# A helical minibinder against a Hyphomicrobiales tail assembly chaperone

Target sequence: MTTVTLSKPISHGDKEITSLTFHEPTVGDLIAGETVGGASKTGQVAATLAAMADIPYPVFKTISARDFIRIDRDTKDLVGNVEQDGTK

Starting binder sequence: SKELEFILGLTRFLKSNIEEAKPSMIPKSKKKAEKLIKKVEKLESIVEDLLASGKPVSEEKLEDLIDVLDDLQEEFQEVKAEDAAAQNN

A model of the two together, with the target as the first chain:
Amino acid sequence: MTTVTLSKPISHGDKEITSLTFHEPTVGDLIAGETVGGASKTGQVAATLAAMADIPYPVFKTISARDFIRIDRDTKDLVGNVEQDGTK
Amino acid sequence: SKELEFILGLTRFLKSNIEEAKPSMIPKSKKKAEKLIKKVEKLESIVEDLLASGKPVSEEKLEDLIDVLDDLQEEFQEVKAEDAAAQNN
């Protein structure tokens, strides 16, 4: 599990979310990424991350770009290298 | 660079999210979203040119690009919030 503190909190309904905890992805999370995240790889990554954090994808999409970059970096070990084919 | 490719992907993701939201907005919000798309497209071009140049990009430049992208994402959330308030009035 990986916990990331958000530099800019996000809202889910009336609740303010200041940190997200990402569990290791299940096969269901990966499938959700492919079906919910659309055609773009970034959208699929975002949808998988939302599933790993147990929040709705539309809520996760409101995250700041800086926080998303930090989350992607900090969750790499959980998700593995989904995008690269040996690029650095 | 790997960081520039990721920033480009996020920039394009932001553009697509704005385009997805725009049709349901009131005319005033839609106009703001169109202006924002143009700003995002300018950033997209800058990052595309940096990638095409093959030149190394300093950490400071990467931070500047991320700051701009982050500001554009925040502006999008503000446009959406304003539109939602106008529609719930």

The target was a tail assembly chaperone E/41/14-like protein from Hyphomicrobiales, possibly a single domain of it, and the binder had 89 residues. None of these binders was made or assayed; all structures and binding effects are computed predictions.

The site was mostly helical. The target's Thr42, Gly43, Ala46, Ala65, Phe68 and Ile69 formed a largely nonpolar surface, bordered by its charged Lys8, Lys61, Arg66 and Asp72. The binder's first helix laid Phe6, Leu10 and Phe13 on this surface, while its third helix offered acidic and amide side chains to the target's Lys8 and the stretch from Lys61 to Arg66.

## 1. K2Q, L10W, E63L and Q77L

The first mutant carried K2Q, L10W, E63L and Q77L. Predicted affinity fell far below that of the starting design, which was retained. Binder Leu10 had rested against target Thr42, Phe68 and Ile69, where tryptophan may have been too bulky, and E63L removed the charge that paired with target Arg66. The mutant could not be placed reliably, so neither explanation was established.

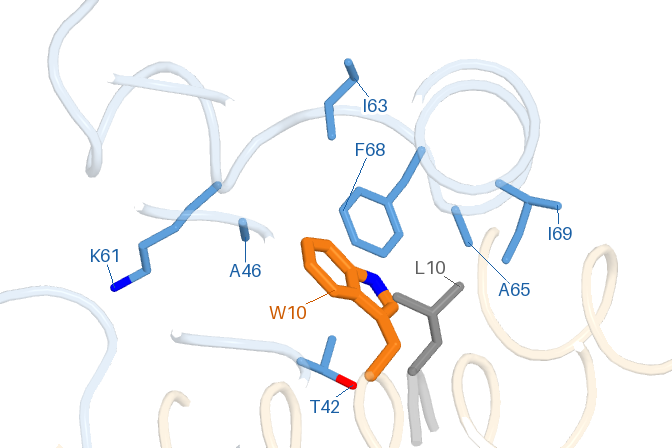
L10W beside target Thr42, Ala65, Phe68 and Ile69, with the old side chain gray, the new one orange and target residues blue. Only one of the repeated predictions is pictured each time, with dashes for its possible hydrogen bonds; some don't hold up in repeat predictions, and the text doesn't count them.

## 2. F6Y, D70N, Q73G and E74A

The complex bearing F6Y, D70N, Q73G and E74A was predicted to be far looser than the starting one, and the mutant was dropped. Binder Asp70 and Glu74 had formed salt bridges with target Lys8, and binder Gln73 had hydrogen-bonded to the target backbone. No dependable arrangement emerged, but the lost charges and a helix-weakening glycine were plausible causes.

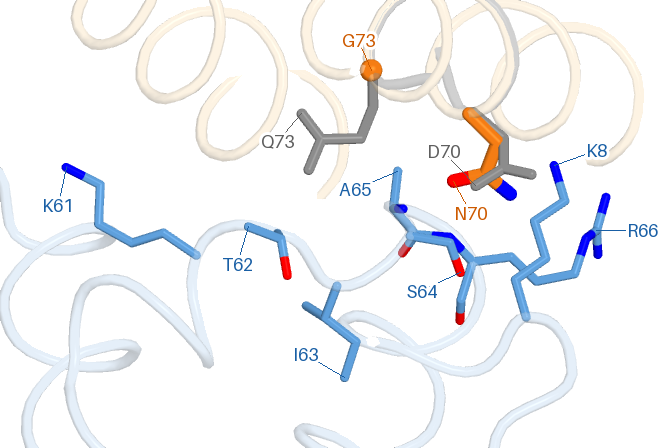
D70N and Q73G, laid onto the earlier design's pose, near target Lys8 and Lys61 through Arg66.

## 3. Q73I

Q73I rendered the binder less potent in predicted binding, so the starting design stood. Binder Gln73 had hydrogen-bonded to the backbone of target Lys61 and Ile63, whereas isoleucine lay against target Ala65. The added nonpolar contact apparently did not repay the lost hydrogen bonds in this setting.

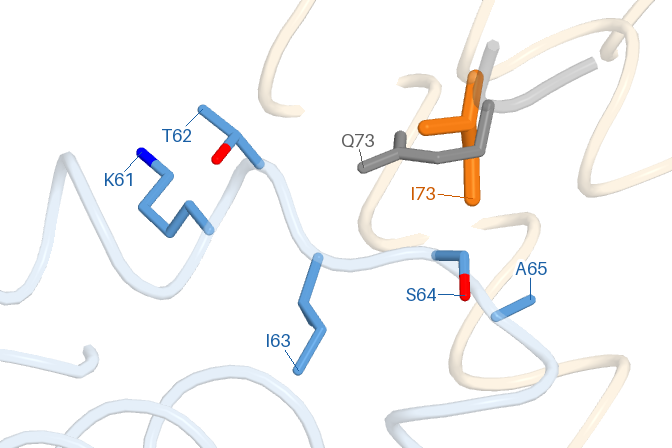
Q73I beside target Lys61, Ile63 and Ala65.

## 4. F6K

The F6K substitution enhanced predicted affinity, and this mutant became the best design so far. Binder Phe6 had leaned on target Phe68, Ile69 and Asp72; lysine instead formed a salt bridge with that aspartate. Binder Leu10 also reached target Ala65, and binder Gln73 gained a hydrogen bond to the backbone of target Thr62. At this acidic edge of the nonpolar surface, a complementary charge seemed more useful than a ring.

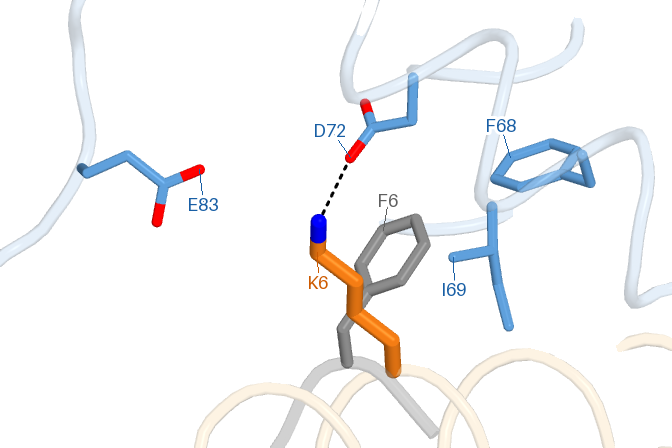
F6K with target Phe68, Ile69, Asp72 and Glu83.

## 5. F13H

Introducing F13H into the best design so far sharply decreased its computed affinity, and phenylalanine was kept. Binder Phe13 had nestled among target Thr42, Gly43, Ala46, Tyr57 and Lys61, but the histidine mutant had no well-defined binding mode. The smaller, more polar imidazole probably filled this space poorly and was harder to strip of water.

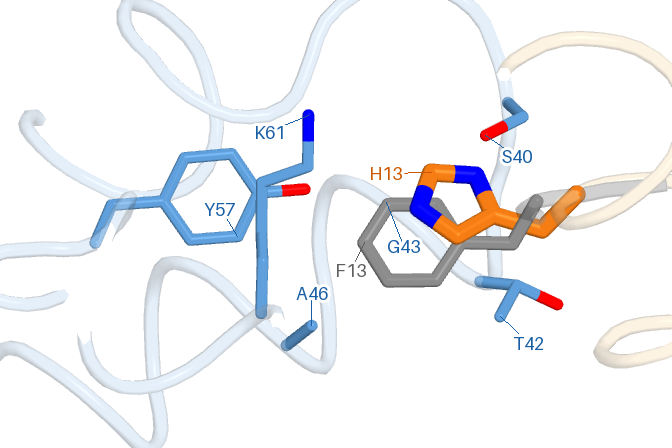
F13H among target Thr42, Gly43, Ala46, Tyr57 and Lys61.

## 6. N17W, E63Y, Q73W and Q77T

This mutant combined N17W, E63Y, Q73W and Q77T. Modelled affinity worsened greatly, and it was set aside. Large aromatics replaced the binder's Asn17, Glu63 and Gln73, which had made polar contacts with the target's Lys61, Arg66 and backbone, respectively. Crowding and lost polar pairing may both have contributed, though the geometry was too uncertain to tell.

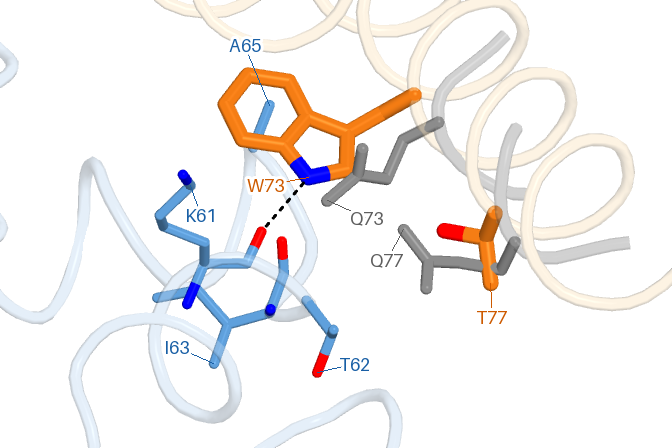
Q73W and Q77T near target Lys61, Thr62, Ile63 and Ala65.

## 7. L10Q, N17A, D67Q and D70F

With L10Q, N17A, D67Q and D70F, the complex was expected to be much looser than with the best design so far, and none was kept. Glutamine put a polar group where binder Leu10 had met target Ala65, Phe68 and Ile69. The other substitutions removed the partners of the target's Lys61, Arg66 and Ala65 backbone. Any of these could have mattered, and the mutant found no convincing placement.

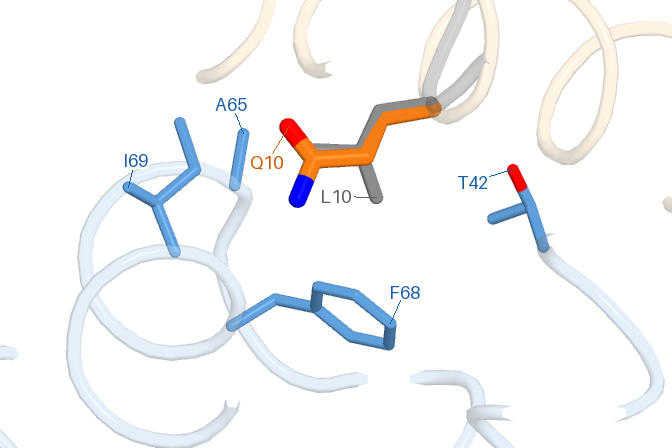
L10Q, overlaid on the earlier design's pose, with target Thr42, Ala65, Phe68 and Ile69.

## 8. I7L, L10I, N17D and E63N

Together, I7L, L10I, N17D and E63N made the binder less potent in the prediction and were discarded. Binder Leu7 and Ile10 kept their predecessors' contacts. Binder Asp17 formed a salt bridge with target Lys61, but binder Glu20 lost its own, and binder Asn63 held target Arg66 by hydrogen bonding in place of charge pairing. Binder Phe13 also slipped off target Ala46 and Tyr57. These losses may have outweighed the gains.

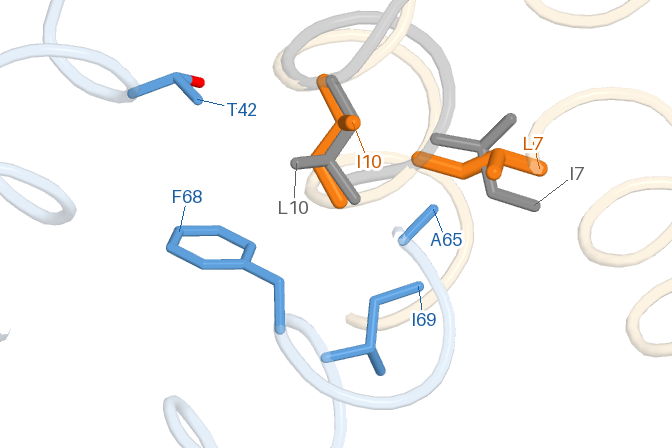
L10I and I7L facing target Thr42, Ala65, Phe68 and Ile69.

## 9. E3L and E63D

The E3L and E63D substitutions raised predicted affinity, and both joined F6K in the best design so far. Binder Glu3 had made no lasting contact, whereas leucine settled against target Ile69, extending the nonpolar interface. Binder Asp63 preserved the salt bridge to target Arg66 with a shorter side chain. The new packing was a plausible source of the gain, but neither substitution was tried alone.

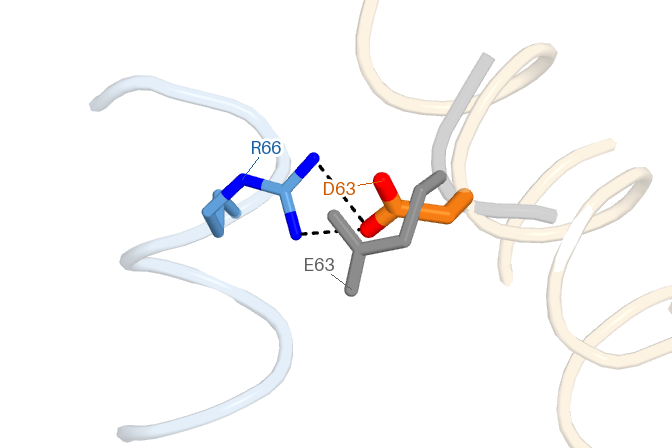
E63D beside target Arg66.

## 10. F13Y

Introducing F13Y left computed affinity about unchanged, and it was not adopted. Binder Tyr13 kept the ring's contacts with target Thr42, Gly43, Ala46 and Lys61, and exchanged packing against target Tyr57 for a hydrogen bond. Binder Gln73 lost its bond to the backbone of target Thr62. Taken with F13H, this suggested that the six-membered ring mattered and the hydroxyl added little overall.

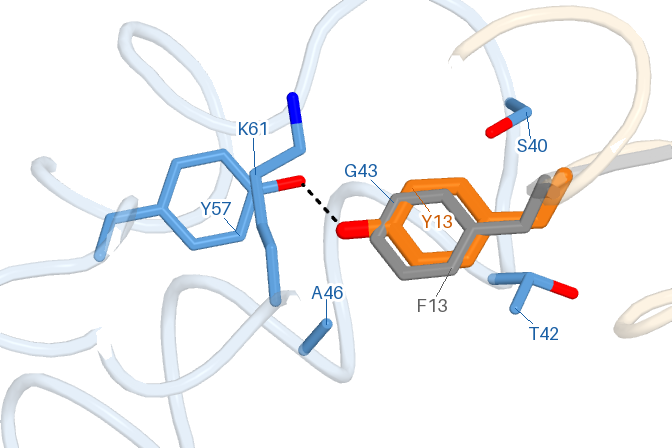
F13Y among target Thr42, Gly43, Ala46, Tyr57 and Lys61.

## 11. G9L and N17Q

The next mutant paired G9L with N17Q. Predicted affinity worsened, and neither was retained. Binder position 9 still only grazed target Thr42, while the longer Gln17 lost the hydrogen bond to target Lys61. As in mutant 8, binder Glu20 lost its salt bridge and Phe13 parted from target Ala46 and Tyr57, hinting that binder Asn17 helped organize this region.

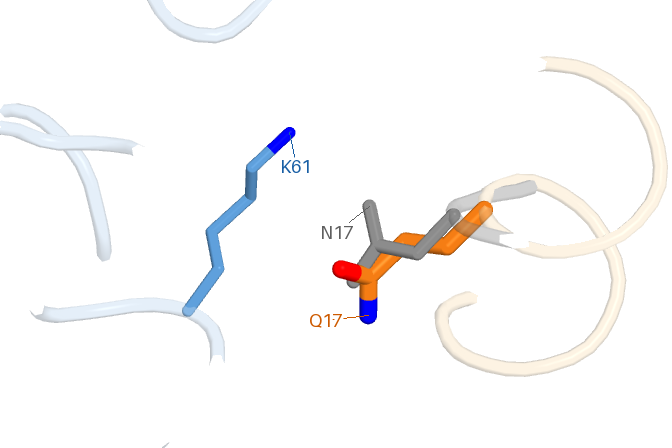
N17Q beside target Lys61.

## 12. L10A, D67N, L69F and E74R

The complex bearing L10A, D67N, L69F and E74R was modelled as far looser, leaving the best design so far in place. Alanine shortened a central nonpolar side chain, phenylalanine added bulk at target Ala65, asparagine removed a charge facing target Arg66, and arginine brought like charge near target Lys8. Without a trustworthy structure, these possible costs could not be separated.

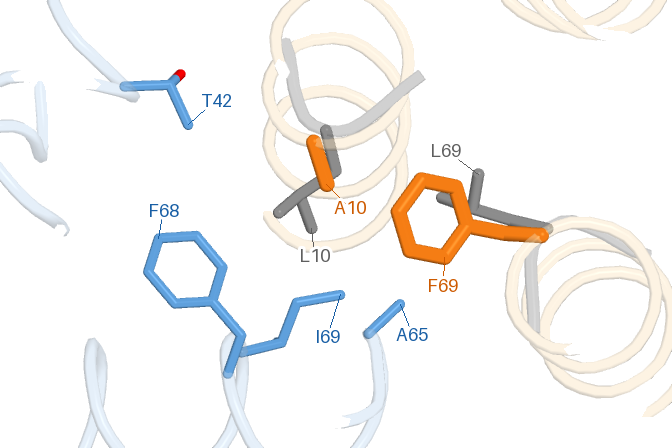
L10A and L69F with target Thr42, Ala65, Phe68 and Ile69.

## 13. L62K, Q73I, Q77N and K80A

L62K, Q73I, Q77N and K80A rendered the binder more potent in predicted binding, and all were carried forward. Binder Ile73 again traded backbone hydrogen bonds for contact with target Ala65, but binder Asn77 now bonded to the backbone of target Thr62. Binder Lys62 and Ala80 made no persistent contact.

Q73I alone had been unfavorable in the starting design. Binder Asn77 may have compensated by taking over backbone recognition, or the gain may have come despite the isoleucine.

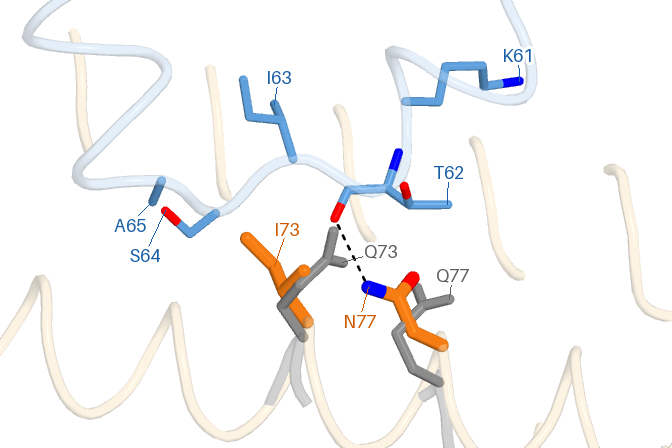
Q73I and Q77N along target Lys61 through Ala65.

## 14. I73Y and E74D

The I73Y and E74D substitutions reduced expected affinity and were not kept. Binder Tyr73 still touched target Ala65, and binder Asp74 still paired with target Lys8, but binder Asp70 lost its packing against target Ser64. The bulkier tyrosine may have disturbed the local fit, although the contacts explained little.

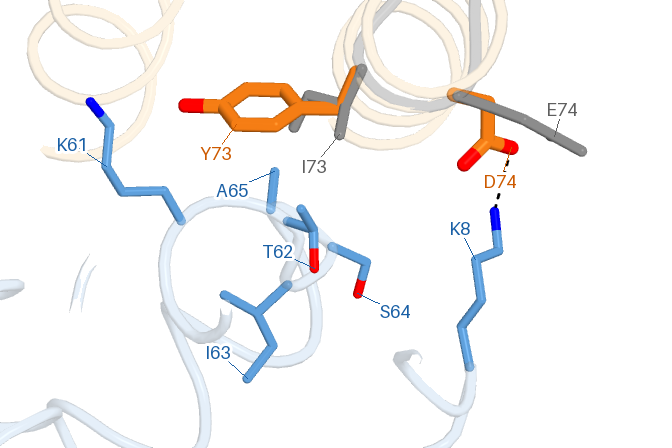
I73Y and E74D near target Lys8, Ser64 and Ala65.

## 15. G9N

Introducing G9N made no appreciable difference to predicted affinity, so glycine stayed. Binder Asn9, like glycine, merely brushed target Thr42. Binder Phe13 lost contact with target Tyr57, which suggested that this contact alone was not decisive.

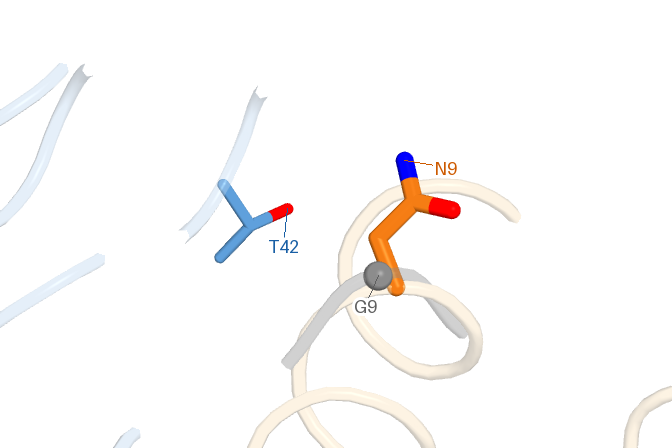
G9N beside target Thr42.

## 16. T11V

This mutant carried T11V. Computed affinity was roughly maintained, and the substitution was not adopted. Neither threonine nor the similarly shaped valine engaged the target steadily, so the hydroxyl presumably had little to contribute there.

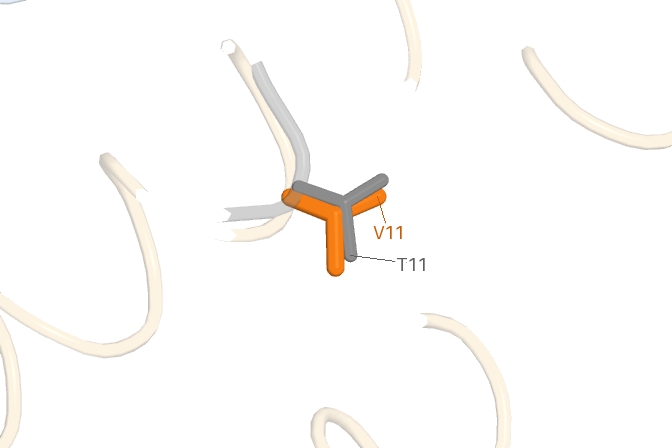
T11V, with no target residue near enough to be drawn.

## 17. E74D

The complex bearing E74D was predicted to be about as tight as with the best design so far, which was retained. Binder Asp74 kept the packing and salt bridge that glutamate had made with target Lys8. This tolerance pointed to I73Y as the likelier cause of the decline in mutant 14.

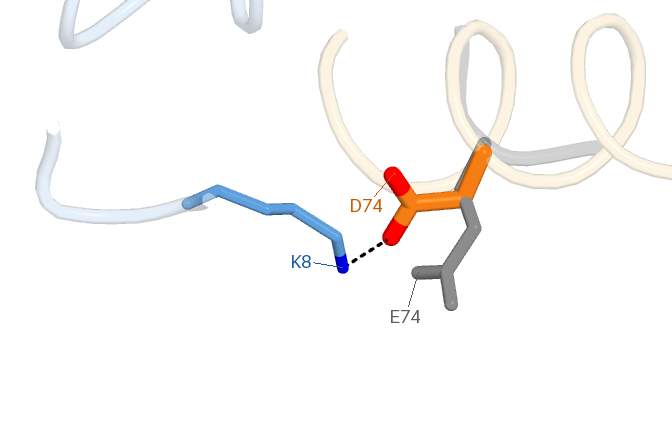
E74D beside target Lys8.

## The resulting design

Mutant 13 was the best overall, with predicted binding far better than at the start. It carried E3L, F6K, L62K, E63D, Q73I, Q77N and K80A, and its interface was modelled with confidence.

Final binder sequence: SKLLEKILGLTRFLKSNIEEAKPSMIPKSKKKAEKLIKKVEKLESIVEDLLASGKPVSEEKKDDLIDVLDDLIEEFNEVAAEDAAAQNN

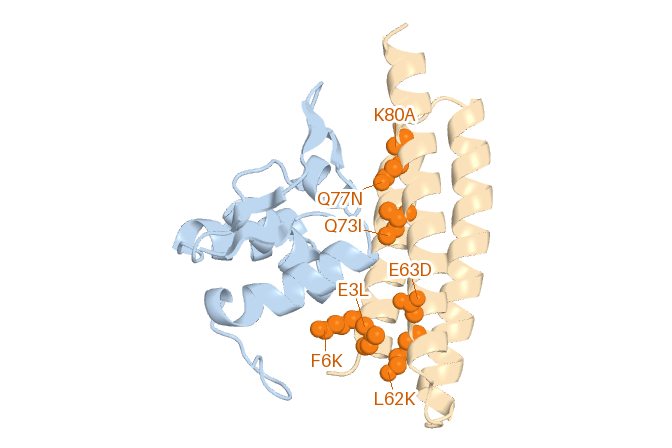
The whole final complex, with the target pale blue, the binder pale orange and side chains that differ from the start as orange spheres.

## What this target wants from a binder

The predictions favored a nonpolar center: binder Leu10 against target Thr42, Ala65, Phe68 and Ile69, and phenylalanine or tyrosine at binder position 13, over target Gly43 and Ala46. The binder's aliphatic Leu3, Ile66, Leu69 and Ile73 extended the cover of target Ile69 and Ala65.

Around this center they favored complementary charges: binder Lys6 for target Asp72, despite the target's nearby Lys76, and acids at binder position 20 for target Lys61, at 63 and 67 for target Arg66, and at 74 for target Lys8. Short polar side chains supplied hydrogen bonds, from binder Asn17 to target Lys61 and from binder Asp70 and Asn77 to the target backbone.

The predictions disfavored histidine at binder position 13 and, at 73, isoleucine introduced alone and probably tyrosine. Every mutant that replaced binder Leu10, Asn17 or Asp70, or neutralized an acid facing target Arg66, also fared worse. Those substitutions always came with others, so their individual costs remained uncertain.